Side-chain preferences of a nanobody modelled against a PadR family regulator

An arginine on one helix of the target, a PadR family transcriptional regulator from Alphaproteobacteria, lies within reach of two loops and the framework of the starting nanobody. Around it, the site extends over neighbouring helices and a small sheet. All structures and binding outcomes described here are computational predictions, and none has been tested by experiment.

Target sequence: MLTTNEQMVMLAISRCGRQAYGLSIQDEMKAHGHAMTLGVLYTVLARLERRQLVHHRDGDATPERGDRAKRFYALTGAGARELRGVLRILDGLRSGPYAPQGA

Starting nanobody: QVQLQESGGGSVQPGGSLTLSCAASGYSDSIVGMGWFRQAPGKENEGVAAINLILSRTTYADSVKGRFTISRDNAKDTVYLRMNSLKPEDTAIYYCASRAGDYSFGYSYDYWGQGTQVTVSS

In silico complex, binder last:
């Protein structure tokens, strides 16, 4: 079962595409009204990785980051399956004659 | 493991319409994107349209924008390509392809269908 924070982080990863790293994931969530600290974010990412729902790759260091490599995240196949399963349920519950118009 | 089956191809006159379908099966709930590609005789394979299955975002080749629409069935792993205002230049074999949740961090398409022929001729 994915928690709300896990769902939000996984969606933010998907929105960042190939550029999903700590700060970009955080910025994506903030842009949509969810202020998650980097500490909480890295805790959620570690849990998702232990569950094999995401994995990471370290990129090359850049001068902008003081030569520290960025850690890029992506959904695994299992992560995609879990997230799509939840989204299908949520989409079903939001639709039909009793759902609010306009999400 | 993911299996893709295209359908809906055929022959039409210029200005006509066709809708292609692609049904995914096997570990298909793990895919994150699906797309349509085409290959005309003597030409290279070209991307036509794609949809992100997590975000529901779509993209199109410039040559088909405004004429083609990719969509999906939310209840099934099926995507559609509605092709309007067809031109002889659209004649090709159309392939469905899927992209899995990504062990490679790439945009490569891992699984391909067999293709369906679309012929636009007067």

Numbering runs sequentially along each chain and follows no antibody scheme. The arginine is the target's R84. It hydrogen bonds to the backbone of CDR1, lies against L53 and I54 of CDR2, and forms a salt bridge with the nanobody's framework residue D77. CDR3 covers the target's strands. All replacements are in the nanobody, and each mutant is built on and compared with the reference, the best design so far, which is initially the starting sequence.

The mutant D29N/L55G/Y107R is far less likely to bind, by the model. In the reference, D29 of CDR1 rests against the target's R81, L55 of CDR2 against its S14 and R15, and Y107 of CDR3 against its R18. The mutant cannot be placed reliably, so its contacts are unknown. Glycine removes a packing side chain and the new arginine would face another positive charge, either of which could be costly.

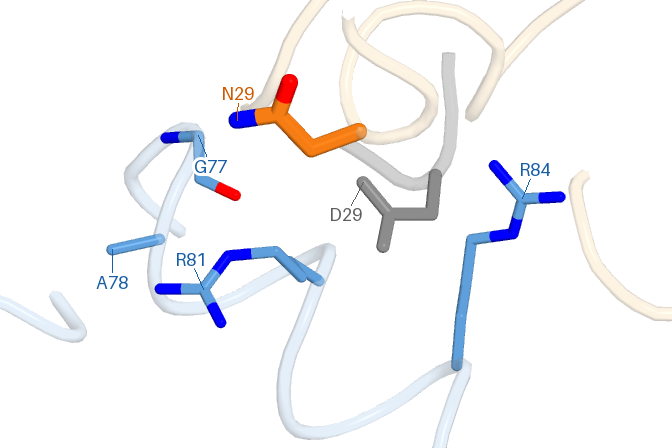
D29N, laid onto the reference pose, near the target's G77, A78, R81 and R84, with the old side chain gray, the new one orange and target residues blue. Dashes in these pictures mark polar contacts in a single prediction; the discussion ignores those that don't recur across predictions.

With S28A, predicted binding is essentially unchanged. This CDR1 position hydrogen bonds to the target's R84 through its backbone, which alanine does just as serine did. The hydroxyl appears dispensable, but the replacement is not carried forward.

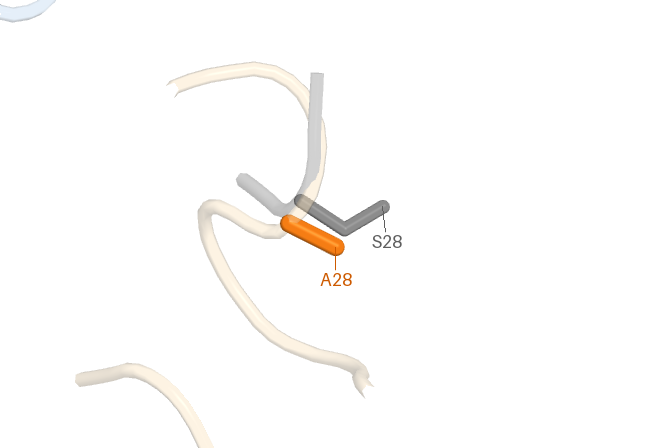
S28A, with no target residue close enough to be drawn.

I54V/G101R makes predicted binding much weaker. I54 normally fits against the target's S14, L83 and R84, while G101 of CDR3 just brushes its L75, T76 and G77. The model finds no dependable arrangement for the mutant. Valine may underfill the space between the helices, or arginine may crowd the place where glycine sat.

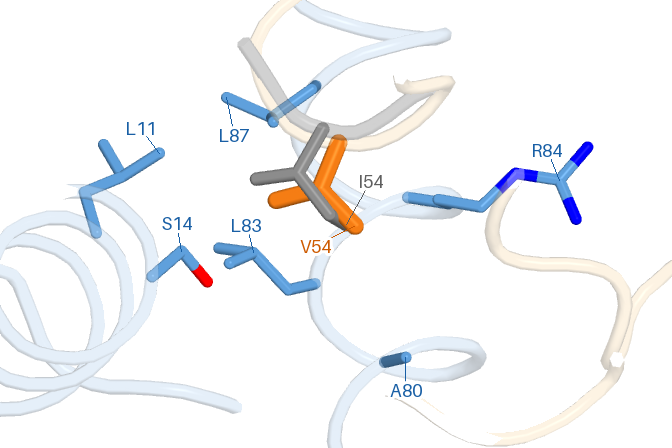
I54V among the target's L11, S14, A80, L83, R84 and L87.

For I31Y/R57D, predicted binding is weaker. In the reference, the backbone of I31 hydrogen bonds to the target's R84, and the nanobody's R57 lies near the like-charged R15 of the target. Aspartate should relieve that repulsion, yet the mutant has no convincing pose. Any benefit may be outweighed by a bulky tyrosine disturbing CDR1, although the two effects cannot be separated.

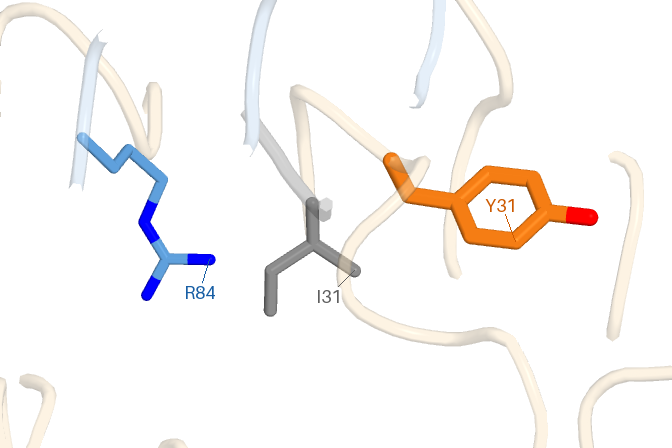
I31Y beside the target's R84.

G101V/F105L is less likely to bind, by the model. F105 of CDR3 spreads across the target's strand residues H55, H56, R57, F72, Y73 and A74, whereas leucine finds no lasting contact, and V101 only grazes the target. The nanobody shifts: I54 gains the target's A80, but D102 loses its backbone hydrogen bond with the target's L75, and Y107 leaves the target's R18. A broad ring probably suits this surface better than a branched side chain, though valine may contribute to the shift.

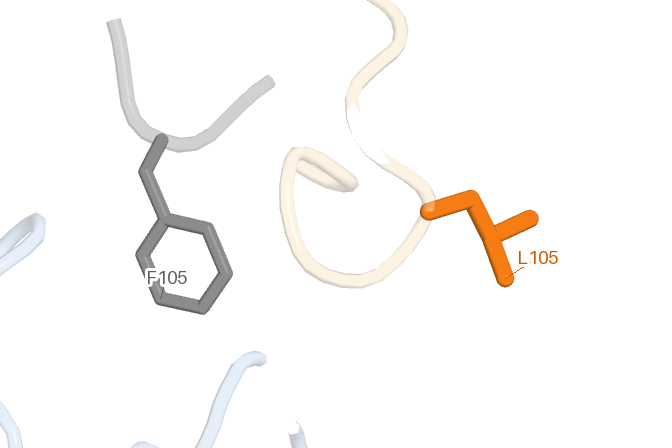
F105L, with the old binder laid onto the new pose and no target residue close enough to be drawn.

S30E/F105W/Y107F gives stronger predicted binding and becomes the reference. E30 in CDR1 keeps the contact that serine had with the target's G77 and adds a salt bridge to its R81. W105 lies on the target's H55, H56, R57 and A74, and F107 stays against its R18 without needing a hydroxyl. The gain comes even though the backbone bond between D102 and the target's L75 is lost. The new charge pair is an attractive explanation, but the altered rings may share the credit.

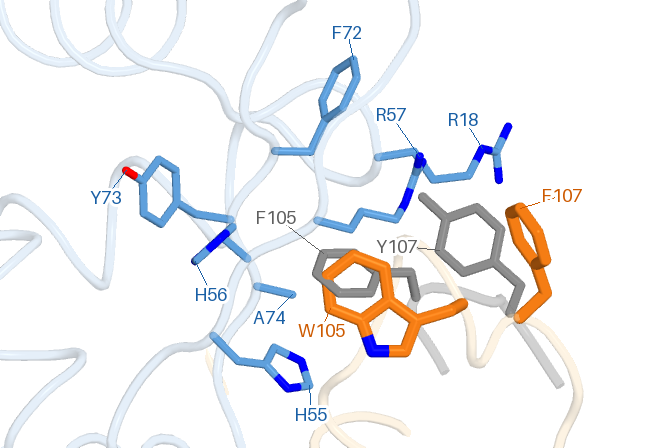
F105W and Y107F with the target's R18, H55, H56, R57, F72, Y73 and A74.

On this background, S28N/L55I/Y103F weakens predicted binding. N28 only skims the target's R84, no longer making the backbone hydrogen bond, and the nanobody's L53 also loses contact with that arginine. I55 still meets the target's S14 and R15, while F103 in CDR3 gives up tyrosine's marginal contact with its A74. A looser hold on R84 is the most plausible cause.

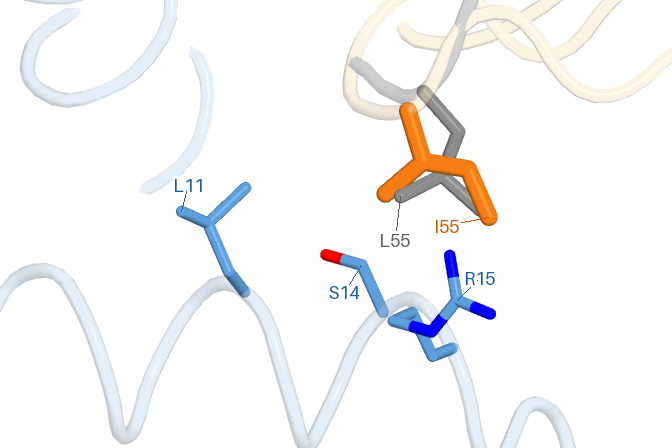
L55I beside the target's L11, S14 and R15.

S28T/D29F leaves the nanobody much less likely to bind, by the model. In the reference, both positions bond to the target's R84 through their backbones, and D29 also packs against its R81 and shares a backbone hydrogen bond with it. No trustworthy pose emerges for the mutant. A branched threonine next to a large ring may prevent CDR1 from presenting its backbone to the helix.

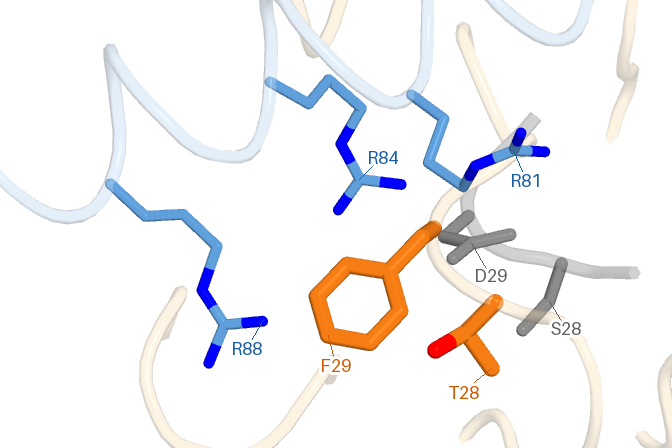
D29F and S28T near the target's R81, R84 and R88.

With S28A/D29N, predicted binding is stronger, and the pair enters the reference. A28 preserves the backbone bond to the target's R84. N29 retains the packing and backbone bond with the target's R81, although its own bond to R84 is absent from this model. Because S28A alone made no difference earlier, asparagine is the likelier source of the gain, which also suggests that it was not the problem in D29N/L55G/Y107R. The contacts do not explain why a neutral amide should outperform an acid beside two arginines.

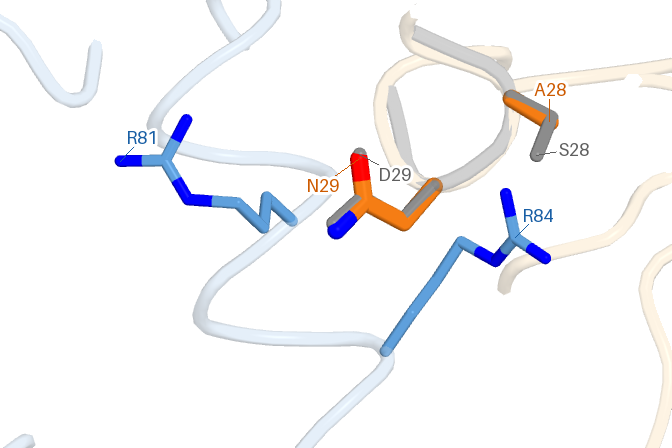
D29N and S28A next to the target's R81 and R84.

A100T strengthens predicted binding and is carried forward. Neither alanine nor threonine at this CDR3 position makes a persistent contact with the target. The effect belongs to this replacement but is presumably indirect, perhaps through the shape or stiffness of the loop.

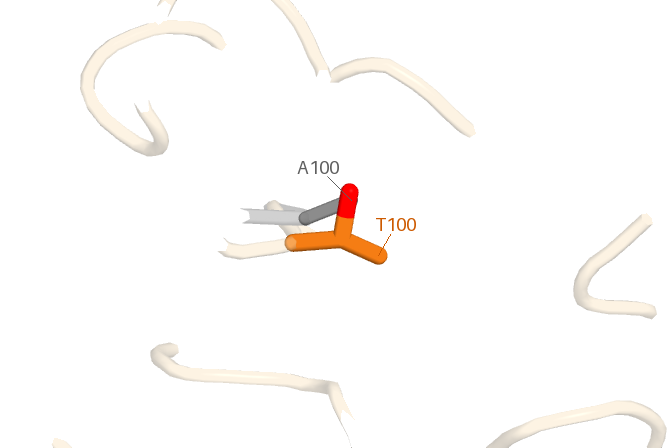
A100T, with no target residue near enough to be shown.

The mutant N29D/Y103F/S104P is less likely to bind, by the model. Either residue at position 29 packs against the target's R81 and makes a backbone bond to its R84, a bond that N29 does show in the current reference. CDR3 positions 103 and 104 stay largely clear of the target before and after. The contacts therefore offer no explanation, though restoring aspartate may undo the earlier gain and proline may constrain the loop.

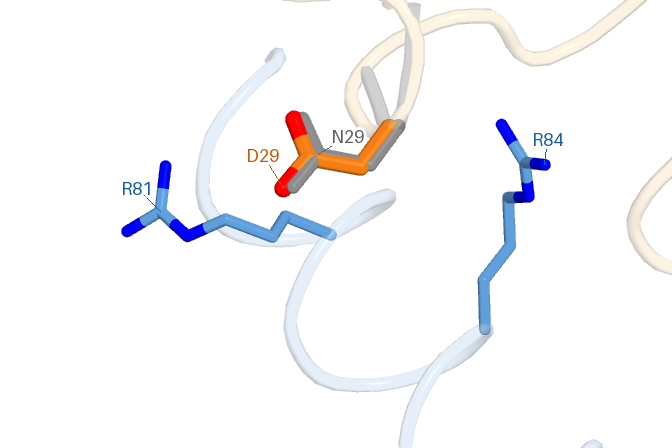
N29D alongside the target's R81 and R84.

For N29D/S104P/S108R, predicted binding is weaker. D29 keeps the contacts of asparagine, P104 now reaches the target's H55, and R108 in CDR3, like the serine before it, makes no regular contact. An added contact thus need not improve a design. The aspartate and proline shared with the preceding mutant are both suspects, as is extra positive charge near an arginine-rich site.

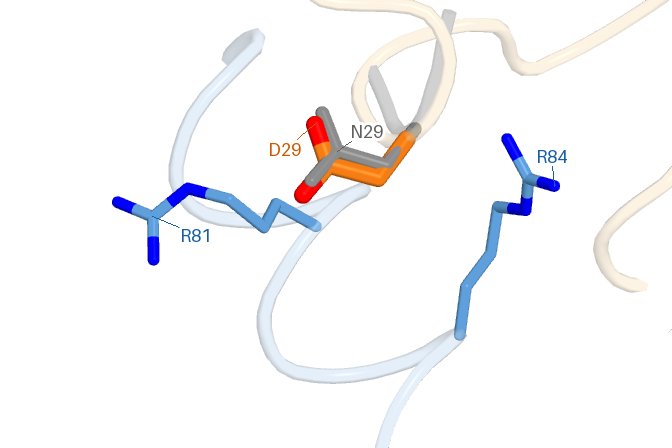
N29D with the target's R81 and R84.

N29D/V32I yields weaker predicted binding. D29 remains against the target's R81 but loses the backbone bond to its R84. In CDR1, I32 touches the target's A80 as lightly as valine did, and farther away F107 loses a contact that it makes with the target's G17 in the reference. Either replacement could be responsible.

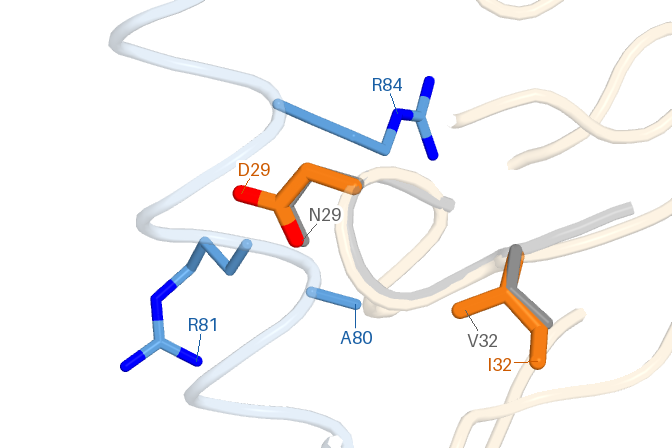
N29D and V32I near the target's A80, R81 and R84.

N29D/G106D makes the nanobody less likely to bind, by the model. Position 29 again loses its bond to the target's R84. D106 in CDR3 replaces a glycine that had no stable contact, and it comes only to the edge of the target's R18, without forming a salt bridge. Every mutant that restores D29 has fared worse, which supports asparagine, although the reversal is never made alone.

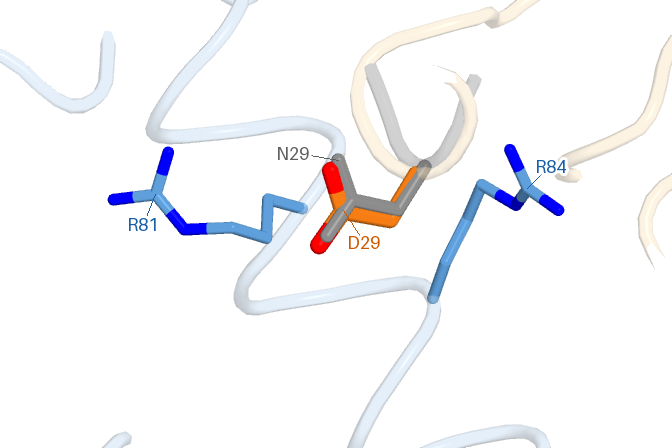
N29D in front of the target's R81 and R84.

With V32I alone, predicted binding is weaker. The contact with the target's A80 remains marginal, and F107 again parts from the target's G17. That loss therefore does not require N29D. The extra carbon may alter packing within the nanobody enough to displace CDR3.

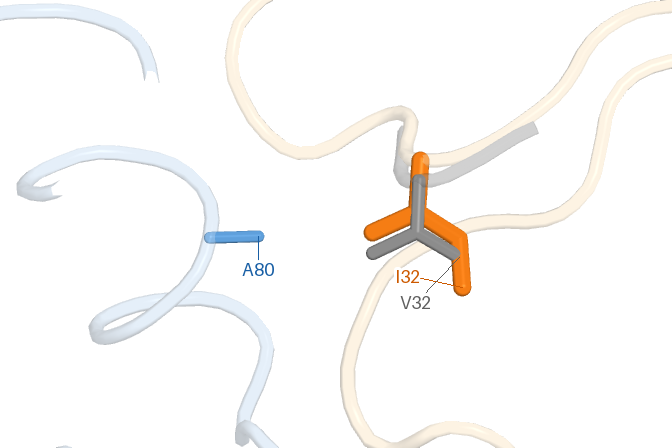
V32I beside the target's A80.

L53I/D102H is less likely to bind, by the model. I53 lies against the target's R84 as leucine did. In the reference, the side chain of D102 hydrogen bonds to the backbone of the target's G77, whereas histidine makes only glancing contact with its H55, L75, T76 and G77. A carboxylate is well suited to the exposed amide at the start of a helix, so losing it probably explains more than the change at position 53.

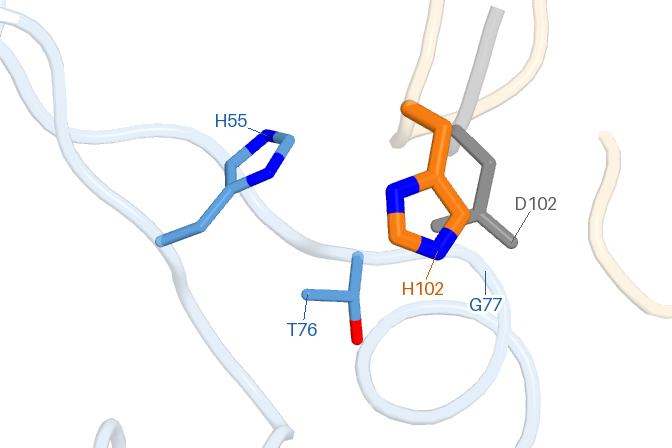
D102H near the target's H55, T76 and G77.

For A28G/N29L/L53Y, predicted binding is far weaker. All three original residues engage the target's R84, A28 and N29 through their backbones and L53 by packing. The mutant cannot be positioned with confidence. Added flexibility, a lost polar side chain and a bulkier neighbour may together spoil the fit around the arginine.

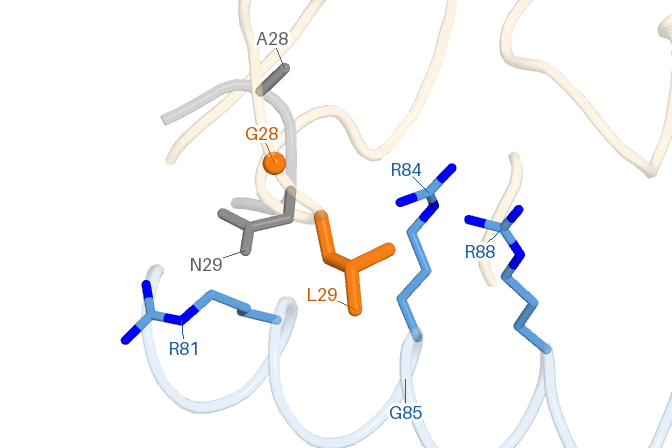
N29L and A28G near the target's R81, R84, G85 and R88.

L55M/R57G/G101K is much less likely to bind, by the model. It alters the leucine lying on the target's S14 and R15, removes the nanobody arginine near that same R15, and puts lysine where glycine fits beside the target's H55, L75, T76 and G77. Without a reliable pose, the cause is uncertain. However, arginine, valine and lysine at position 101 all occur in weaker mutants, suggesting that there is little room there.

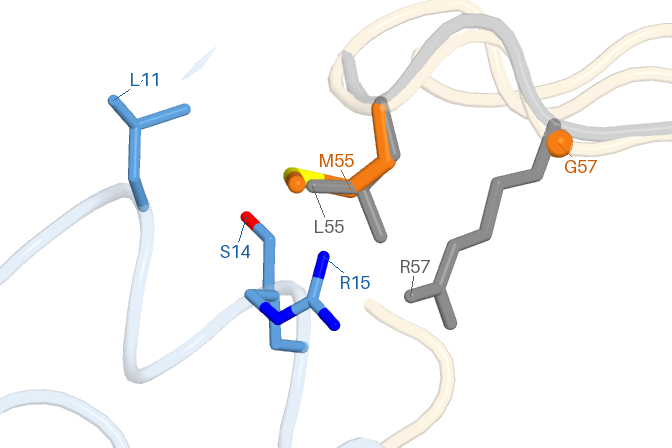
L55M and R57G near the target's L11, S14 and R15.

The best design overall is S28A/D29N/S30E/A100T/F105W/Y107F. Its predicted binding is much stronger than that of the starting nanobody, although confidence in the modelled interface is only moderate.

Final nanobody: QVQLQESGGGSVQPGGSLTLSCAASGYANEIVGMGWFRQAPGKENEGVAAINLILSRTTYADSVKGRFTISRDNAKDTVYLRMNSLKPEDTAIYYCASRTGDYSWGFSYDYWGQGTQVTVSS

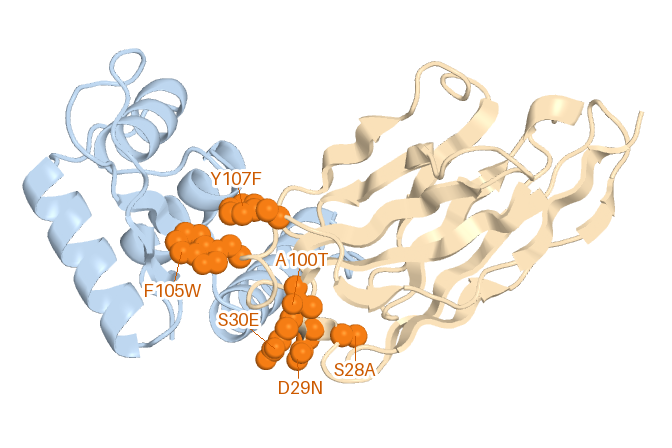
The final complex, with the target pale blue, the binder pale orange and side chains that differ from the start as orange spheres.

The predictions favor a binder that encloses the target's R84, using the CDR1 backbone at positions 28, 29 and 31, aliphatic side chains at 53 and 54, and the framework acid D77. Within CDR1, they favor alanine or serine at 28, asparagine at 29, valine at 32, and a glutamate at 30 that can reach the target's R81. The binder's L55 covers the target's S14 and R15. In CDR3, the preferred pattern is a broad aromatic ring at 105 on the target's strands, another at 107 against its R18, aspartate at 102 facing the backbone of its G77, and threonine at 100 away from direct contact.

The predictions argue against isoleucine at binder position 32 and, less directly because the replacements come in groups, against any side chain at 101, bulky residues at 29 or 31, proline at 104 and loss of the ring at 105. Although the site is rich in arginine, adding acid is not a general remedy: the one new acidic residue that is retained is the one that forms a modelled salt bridge.